An antibody Fv against indole-3-glycerol phosphate synthase

An arginine flanked by a leucine and a valine stands in a loop of the target, indole-3-glycerol phosphate synthase (trpC) from Aeropyrum pernix. It offers a partner both a positive charge and a long side chain to lie against.

The target sequence is: MRDSFLQKAIASAKDRTSLLEEIAGNCSPKPGRPSLSSSIREWVYRVGGAVIAEYKRCSPSAGAISTLDPVSYVQATRDASAAYSVLTEPNWFCGSIELIPYFARYKPVLAKDFIVSETQIRIAACMGASAALLIMEALTPRELQELAAAASRYGVEVLVETPDASHAVEASRLAPGSIIGVNSRDLKTLRVDYEAMLREVSKAREQLPGEVILVAESGIDSPDKALKAFKAGAQAILVGTAFMKNPQLREKILAELLQIP

The binder is an antibody Fv that starts as: VH: EVQLVQSGAEVKKPGESLKISCKGSGYSFTSYYIEWVRQMPGKGLEWMGEIDPSDSYTKYEKNFKGQVTISADKSISTAYLQWSSLKASDTAMYYCARGTYWDLSPKYAFDIWGQGTLVTVSS VL: EIVLTQSPGTLSLSPGERATLSCRSSQSLYHDDSNTYLHWYQQKPGQAPRLLIYKVSNRDSGIPDRFSGSGSGTDFTLTISRLEPEDFAVYYCMQGTHYPLTFGGGTKVEIK

Predicted structure:
């Protein structure tokens, strides 16, 4: 039987949870963590959109993407970023929970991993994360509800990553108050479907209350694609590999994004 | 030995249904995607969509979505392309191809192609 | 949708000559995994396409070394260093980075 990347990532996350508990012990969430949603809303108010800058050293399909250190990445991105998305998954993304503090001192941090237990959420908050990723395609509706409730108990916001507008609406009902992401990357094929993502963001915007924050994820590698995502109804975009891999492109994208009305 | 064998040429009238097949052999059928490609007479190649035979996960090009159905029967290593009501504009050569199974080092290329099925739709 | 524009439409050459085929993409084909999924296929009359080159420059198994691919971003080239009689065919580029998957319009390499 063939296991998808998502299935392998979920199984790995379950195994890692036991080790994380042993390493972190009974740590408590850090007090005074800034709000991801408030930062996004501030940027939307000021310039019409927000950028979540993702720190990602590896990918499952290509391996190593960049050796850029966290300090250099923050230096290049902090002035134009509402928040950081920090990969904590170690096997395919070369991430770690220990990366979170490097970013959290500057901006709200979204802990990005395959979250399957509340232990992962608690430990991310111990390290200073303001929010945690929940992947709707990785969880049953009950699991999503339970993890979102657990996040609320730890004072951690949730970004629910969804594949389309109908799932975005369902996620908003299952996890009220969460930030909703629409991902252009197909989690089974890893190919990008940017145009479908734009259509689904637009459909989700029409069906969701205006106060629900929509985030467009993956495939945003140019200022034009960023502008189109904001026009489709996203309040924030999540940009990763383009910032990690190409310094000239990174600078051009950030400069253009600062001019968005 | 690795091959995709498609069903034979079809001559149909507008409004008729049709189901053409693509049988894989010499490899693990459920380990690779099956792609469908149209080539209209004298024209280039058009991607129609794909299926993962292991769980029937499908993806369609927008103009073919709702116009055709892609399916698979993994017990007999066969994928299908199906029309409920053919149009004259469906006259074309239809290829199936083996897509790359997603793993940690995908090619995303179509490395094995069927011989093609010519579908002619005319009054 | 990514448009792949191939040029020339037709390339008339003699056996033994070098053929250079161009494929230009309307957008960068750089995948966020750092790969570029641009592929080349050969189609002879009455036959199914055959994979020649995958991911810009990698020859598929059994493809002669006279076929080579190069390029990056939006501009890609297939080179046949020394045409053989069996190389007169239509050549298509394809991108696998973005849905929907798209092919170029083809370049016909024909005998002069």
């Amino acid at each position: 039987m063939r296991d998808s990347f998502l299935q392998k990532a979920i199984a790995s996350a379950k195994d890692r949870t036991s080790l994380l508990e042993e390493i972190a012990g009974n740590c408590s969430p850090k007090p005074g963590r800034p709000s991801l949603s408030s930062s996004i809303r501030e940027w939307v108010y000021r310039v019409g959109g927000a950028v979540i800058a993702e720190y990602k050293r590896c990918s499952p399909s290509a391996g190593a993407i960049s050796t850029l250190d966290p300090v250099s990445y923050v230096q290049a991105t902090r002035d134009a970023s509402a928040a950081y998305s920090v990969l904590t998954e170690p096997n395919w993304f070369c991430g770690s929970i220990e990366l979170i503090p490097y970013f959290a001192r500057y901006k709200p941090v979204l802990a990005k991993d395959f979250i399957v237990s509340e232990t992962q959420i608690r430990i991310a908050a111990c390290m200073g994360a303001s929010a945690a990723l929940l992947i709707m395609e990785a969880l049953t509706p009950r699991e999503l509800q339970e993890l979102a409730a657990a996040a609320s108990r730890y004072g951690v916001e949730v970004l629910v990553e969804t594949p389309d507008a109908s799932h975005a609406v369902e996620a908003s009902r299952l996890a009220p108050g969460s930030i909703i992401g629409v991902n252009s990357r197909d989690l089974k094929t890893l190919r990008v479907d940017y145009e479908a993502m734009l259509r689904e963001v637009s459909k989700a915007r029409e069906q969701l209350p205006g106060e629900v924050i929509l985030v467009a994820e993956s495939g945003i590698d140019s200022p034009d694609k960023a502008l189109k995502a904001f026009k489709a109804g996203a309040q924030a975009i999540l940009v990763g590999t383009a910032f990690m891999k190409n310094p000239q492109l990174r600078e051009k994208i950030l400069a253009e994004l600062l001019q968005i009305p | 030995e690795v091959q995709l064998v498609q069903s034979g040429a079809e001559v149909k009238k507008p409004g008729e249904s049709l189901k053409i097949s693509c049988k894989g052999s010499g490899y693990s059928f459920t380990s690779y995607y099956i792609e469908w490609v149209r080539q209209m007479p004298g024209k280039g190649l058009e991607w129609m969509g794909e299926i993962d035979p292991s769980d029937s996960y499908t993806k369609y090009e927008k103009n073919f979505k709702g116009q055709v159905t892609i399916s698979a029967d993994k017990s007999i290593s066969t994928a299908y392309l199906q029309w409920s009501s053919l149009k004259a504009s469906d006259t074309a050569m239809y290829y199936c191809a083996r897509g790359t199974y997603w793993d940690l080092s995908p090619k995303y290329a179509f490395d094995i192609w069927g011989q093609g099925t010519l579908v002619t739709v005319s009054s | 949708e990514i448009v792949l524009t191939q040029s020339p439409g037709t390339l008339s050459l003699s056996p033994g000559e070098r053929a250079t085929l161009s494929c230009r993409s309307s957008q960068s084909l750089y995948h966020d995994d750092s790969n570029t999924y641009l592929h080349w296929y050969q189609q002879k009359p009455g036959q199914a396409p055959r994979l020649l080159i995958y991911k810009v420059s990698n020859r598929d198994s059994g493809i002669p070394d006279r076929f080579s691919g190069s390029g990056s971003g939006t501009d890609f080239t297939l080179t046949i260093s020394r045409l053989e009689p069996e190389d007169f065919a239509v050549y298509y580029c394809m991108q696998g980075t973005h849905y929907p998957l798209t092919f170029g319009g083809g370049t016909k390499v024909e005998i002069k």

HC and LC mark the binder's heavy and light chains, residues without either label belong to the target, and numbering is sequential along each chain. All structures and binding outcomes here are computed, and none is measured.

The first step, HC Tyr33Trp + LC Tyr30Leu, gives an equally poor predicted binder. It enlarges a ring in CDR-H1 and replaces one in CDR-L1 with an aliphatic side chain. Neither the start nor the variant can be placed reliably on the target, so there are no contacts to compare, and the start is kept.

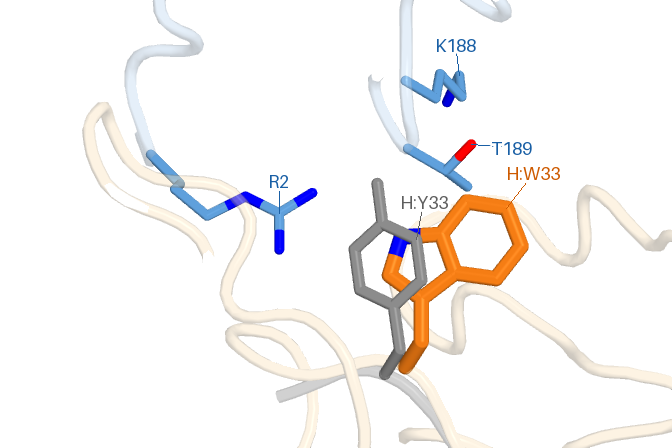
HC Tyr33Trp near Arg2, Lys188 and Thr189, with the old side chain in gray, the new one in orange and target residues in blue. Only one of the repeated predictions is pictured each time, with dashes for its possible hydrogen bonds; the text counts only contacts that most of the models share.

With HC Tyr33Trp + LC Tyr30Val + LC Tyr99Trp, the Fv is again as poor a predicted binder as the start. This combination, which also puts a larger ring in CDR-L3, leaves the binding mode uncertain and is dropped.

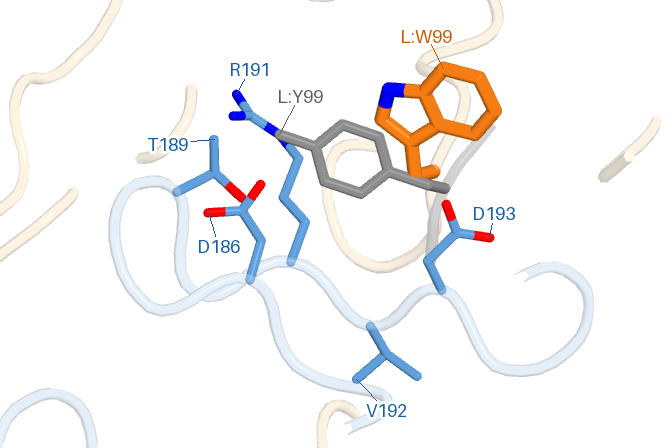
LC Tyr99Trp beside target Thr189, Arg191, Val192 and Asp193.

LC Thr97Tyr makes a far better predicted binder. The Fv now has a defined position, with this CDR-L3 tyrosine lying against Leu190, Arg191 and Val192. It hydrogen-bonds to Arg185 and the backbone of Leu190, and its own backbone pairs with that of Val192. Tyrosine probably succeeds because its ring covers the loop's nonpolar surface while carrying a hydroxyl much farther than threonine can. This becomes the best design so far.

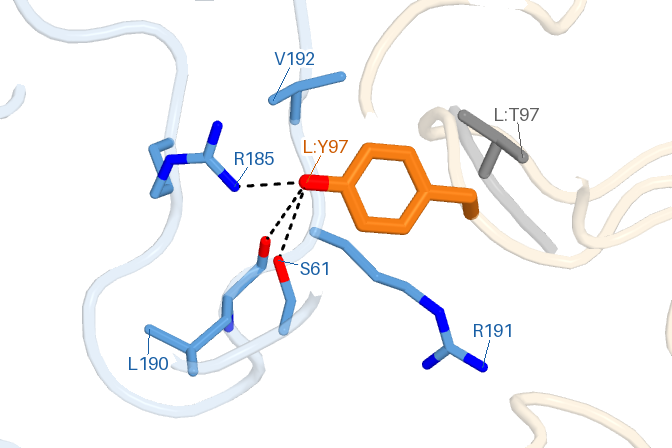
LC Thr97Tyr with target Arg185, Leu190, Arg191 and Val192.

The swap HC Trp102Ile yields a far poorer predicted binder. In CDR-H3, the tryptophan rests on Ser4, Phe5 and Lys8 near the target's N terminus, and with isoleucine the Fv no longer docks convincingly. A small branched side chain apparently cannot replace the broad indole face, so tryptophan stays.

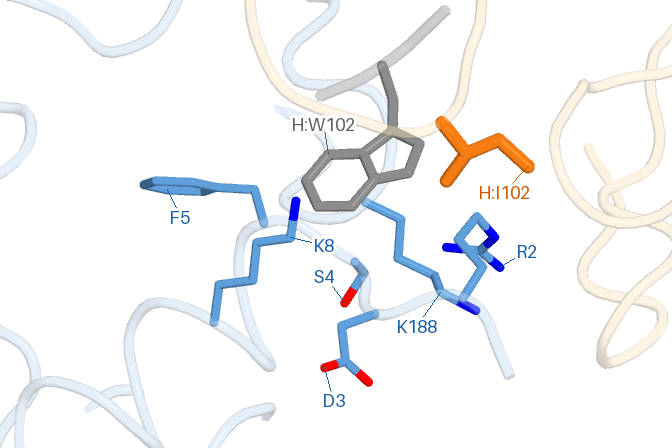
HC Trp102Ile with target Ser4, Phe5 and Lys8.

HC Tyr33Trp + HC Ser54Asp + LC His31Phe leaves predicted binding about the same. HC Trp33 reaches Lys188 as well as Thr189, and HC Asp54 lies against Met1 where serine only grazed Arg2. LC Phe31 exchanges contact with Gly219 for glancing touches on Asp221 and Thr241. Elsewhere HC Thr30 and HC Asp52 engage Met1, but LC Tyr97 loses its hydrogen bond to Leu190 and LC Tyr99 its packing against Val192. Gains and losses may cancel, and the swaps are not kept.

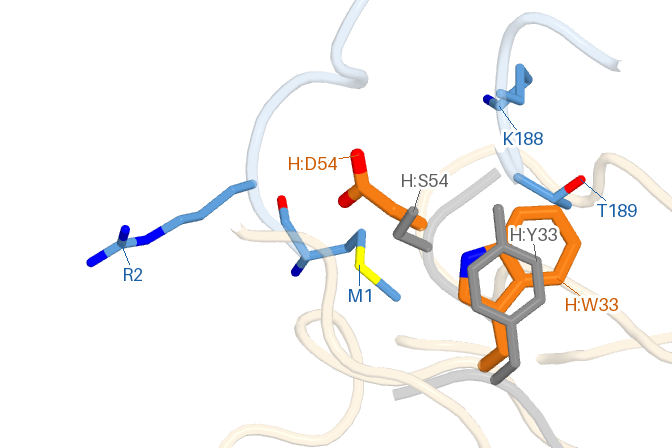
HC Tyr33Trp + HC Ser54Asp with target Met1, Arg2, Lys188 and Thr189.

Next, HC Tyr33Trp + HC Trp102Phe + LC Tyr97Thr produces a far poorer predicted binder, with no dependable placement. Undoing LC Tyr97 removes the side chain that first settled the Fv on the target, which could be explanation enough. The smaller ring at HC 102 may add to the damage, but this step cannot separate the effects.

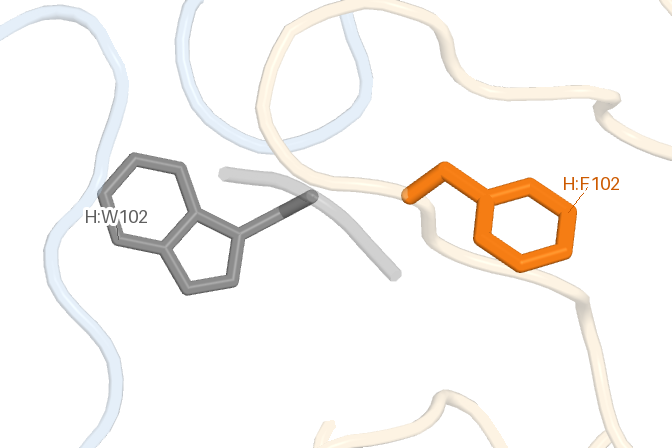
HC Trp102Phe, with the old binder laid onto the new pose and no target residue near enough to draw.

LC Tyr30Val + LC Ser34Glu gives a far better predicted binder. In CDR-L1, the serine only brushed Ala62 and Ala64, whereas glutamate lies along Ile65 and Ser66, hydrogen-bonds to the Ser66 backbone and forms a salt bridge with Lys245. LC Tyr30 had leaned on that lysine, while valine just grazes Phe243. Removing the ring may free the lysine for the carboxylate, though neither swap can be credited alone. HC Asp52 also gains a salt bridge with Lys188, LC Asp32 meets Phe243, and HC Trp102 trades Lys8 for Pro60. Both swaps are carried forward.

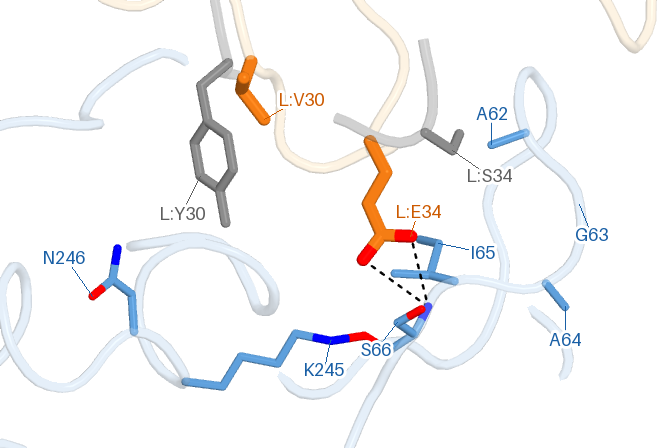
LC Tyr30Val + LC Ser34Glu with target Ala62, Ala64, Ile65, Ser66 and Lys245.

After HC Ser54Asp + HC Leu104Ser, the Fv is a comparable predicted binder. The aspartate picks up a faint contact with Arg2 where serine had no lasting partner, and shortening the leucine gives up faint contacts with Pro60, Ser61 and Trp92. Both positions seem peripheral, and the best design so far is unchanged.

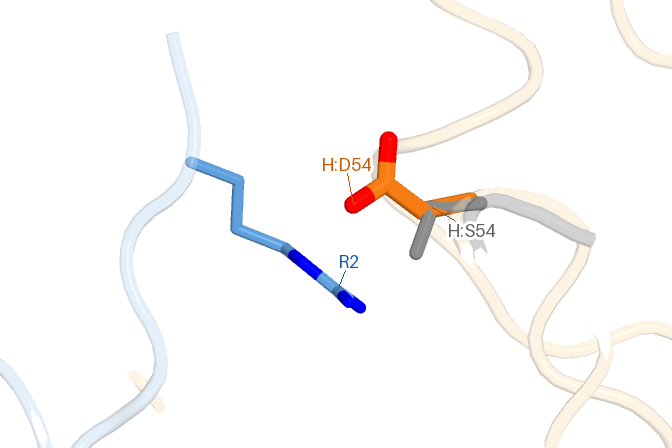
HC Ser54Asp with target Arg2.

The step HC Ser31Asp + HC Ser54Asp + LC Asp33Glu + LC Glu34Gly makes a poorer predicted binder. Both new HC aspartates reach Arg2, HC Asp31 only lightly. LC Glu33 keeps the aspartate's contacts with Ser61 and Ala62, adding a hydrogen bond to Ser59 and salt bridges with Lys56 and Arg185. However, LC Gly34 gives up Ile65, Ser66 and the Lys245 salt bridge, HC Trp102 loses Phe5, Pro60 and Leu190, and HC Lys62 comes near the like-charged Arg199. The new ion pairs apparently do not repay these costs, and the set is discarded.

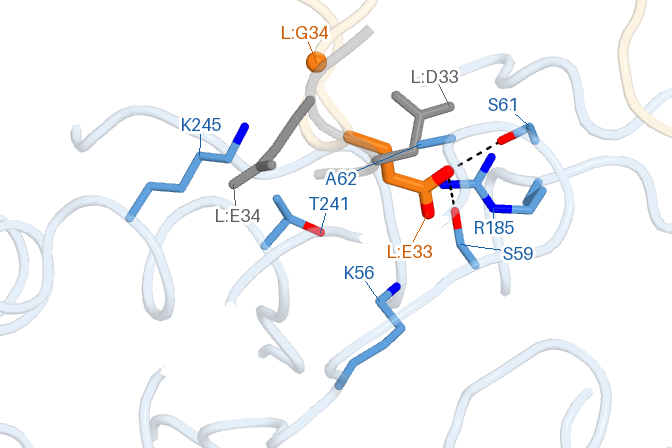
LC Asp33Glu + LC Glu34Gly with target Lys56, Ser59, Ser61, Arg185 and Lys245.

On its own, HC Tyr33Trp gives neither a clearly better nor a clearly poorer predicted binder. The indole keeps the tyrosine's contact with Thr189 and extends to Lys188, while HC Thr30 and HC Asp52 gain polar contacts with Arg2. The added contacts bring no evident benefit, and tyrosine remains.

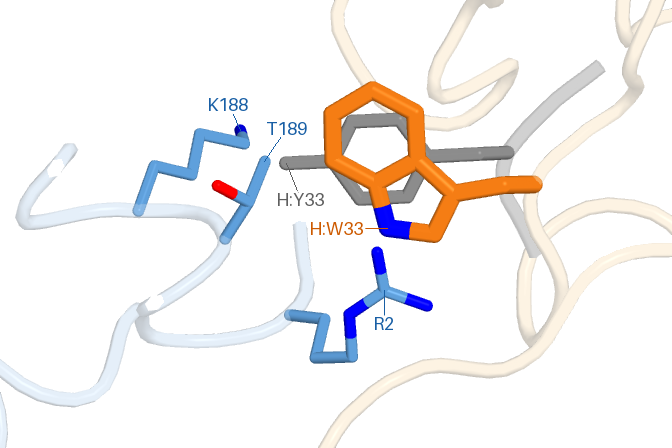
HC Tyr33Trp with target Arg2, Lys188 and Thr189.

HC Ser54Asp + HC Leu104Ser + HC Lys107Glu results in a better predicted binder. HC Asp54 now rests against Met1, HC Ser104 loses the leucine's light contacts, and neither residue at HC 107 has a persistent target partner. Since the first two swaps were neutral together, the comparison points to HC Lys107Glu, at least in their company. Direct contacts do not explain its effect, but the charge reversal may suit a site rich in lysine and arginine. All three swaps enter the best design so far.

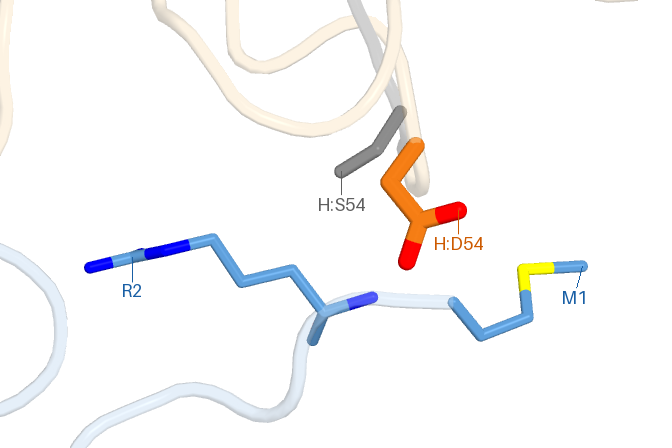
HC Ser54Asp with target Met1 and Arg2.

With LC His31Tyr + LC Asp33Glu, the design becomes a far poorer predicted binder. The tyrosine lies on Thr241 where histidine skimmed Phe243, and the glutamate abandons Ser61 and Ala62 for a slight touch on Lys245. The Fv shifts, gaining some contacts with Arg2 and Lys188, but HC Trp102 leaves Pro60 and Ser61 and HC Asp103 loses its Arg2 salt bridge. The two larger side chains may not fit here together. Glutamate did reach Ser61 in an earlier combination, so its length alone is an incomplete explanation.

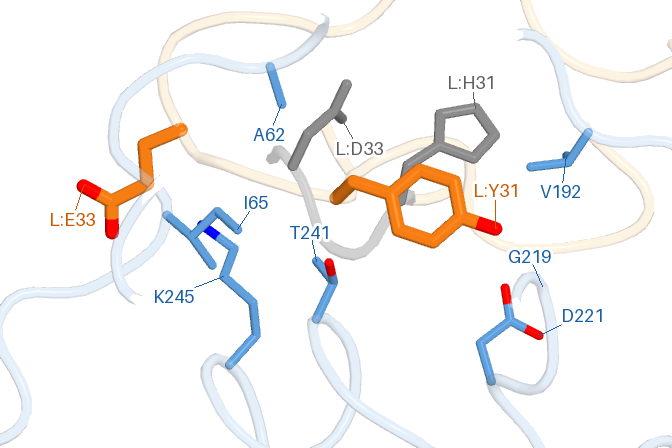
LC His31Tyr + LC Asp33Glu with target Ala62, Gly219, Asp221, Thr241 and Lys245.

Tried again on the best design so far, HC Tyr33Trp gives a slightly poorer predicted binder. Either ring contacts Thr189, but this time the indole gains nothing at Lys188, and LC Tyr97 loses its hydrogen bond to the Leu190 backbone. That loss may account for the small decline, and the swap is dropped.

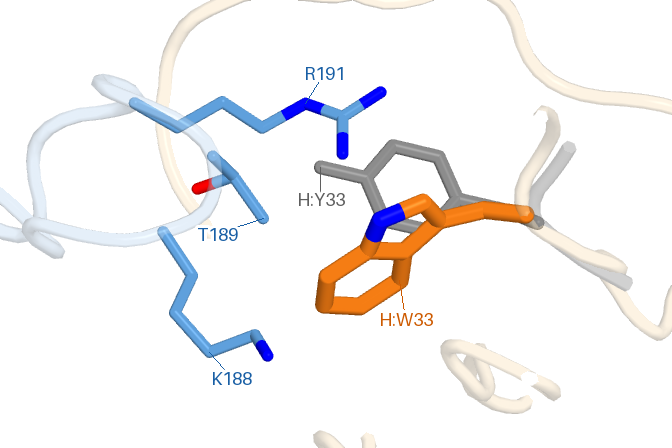
HC Tyr33Trp with target Lys188, Thr189 and Arg191.

HC Tyr57Thr leaves a far poorer predicted binder. This CDR-H2 tyrosine hydrogen-bonds to Asp186 and lies against both it and Lys188, whereas threonine holds neither, probably for lack of reach. The salt bridge from HC Lys59 to Asp186 also goes, as do the contacts of HC Tyr101 with Arg2 and HC Trp102 with Ser61. New contacts elsewhere, including a salt bridge from HC Glu35 to Arg191, do not compensate.

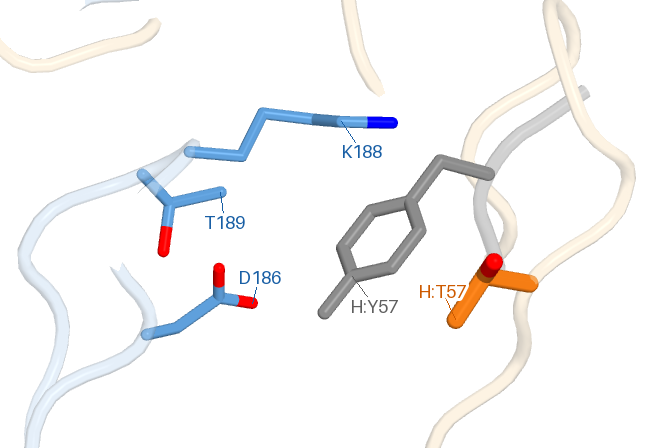
HC Tyr57Thr with target Asp186, Lys188 and Thr189.

The best design overall carries HC Ser54Asp + HC Leu104Ser + HC Lys107Glu + LC Tyr30Val + LC Ser34Glu + LC Thr97Tyr. It is a far better predicted binder than the start and has a confidently modelled interface.

Its sequence is: VH: EVQLVQSGAEVKKPGESLKISCKGSGYSFTSYYIEWVRQMPGKGLEWMGEIDPDDSYTKYEKNFKGQVTISADKSISTAYLQWSSLKASDTAMYYCARGTYWDSSPEYAFDIWGQGTLVTVSS VL: EIVLTQSPGTLSLSPGERATLSCRSSQSLVHDDENTYLHWYQQKPGQAPRLLIYKVSNRDSGIPDRFSGSGSGTDFTLTISRLEPEDFAVYYCMQGYHYPLTFGGGTKVEIK

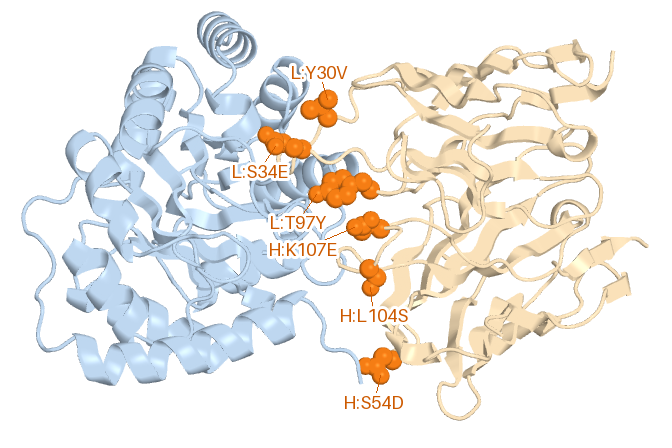
The final complex, with the target in pale blue, the binder in pale orange and side chains that differ from the start as orange spheres.

The predictions favor a binder that grips the loop from Arg185 to Asp193 with aromatic side chains able to hydrogen-bond. Tyrosines at LC 97 and HC 57 have the clearest support, along with tryptophan at HC 102, which spans Phe5, Pro60, Ser61 and Leu190. Arg191, the arginine between leucine and valine, pairs with HC Glu50 and is surrounded by HC Tyr108, LC Tyr97, LC Tyr99 and LC Leu101.

Around this core, the predictions favor acidic residues. HC Asp52 and HC Asp55 face Lys188, HC Asp103 faces Arg2, LC Asp32 faces Lys56, and glutamate at HC 107 appears to help without steady contact. In CDR-L1, the preferred combination is valine at LC 30 and glutamate at LC 34, with LC His31 and LC Asp33 left in place. The predictions argue against replacing the key aromatics with small side chains, show no gain from a larger ring at HC 33, and do not reward extra salt bridges that come at the cost of the packing around HC Trp102.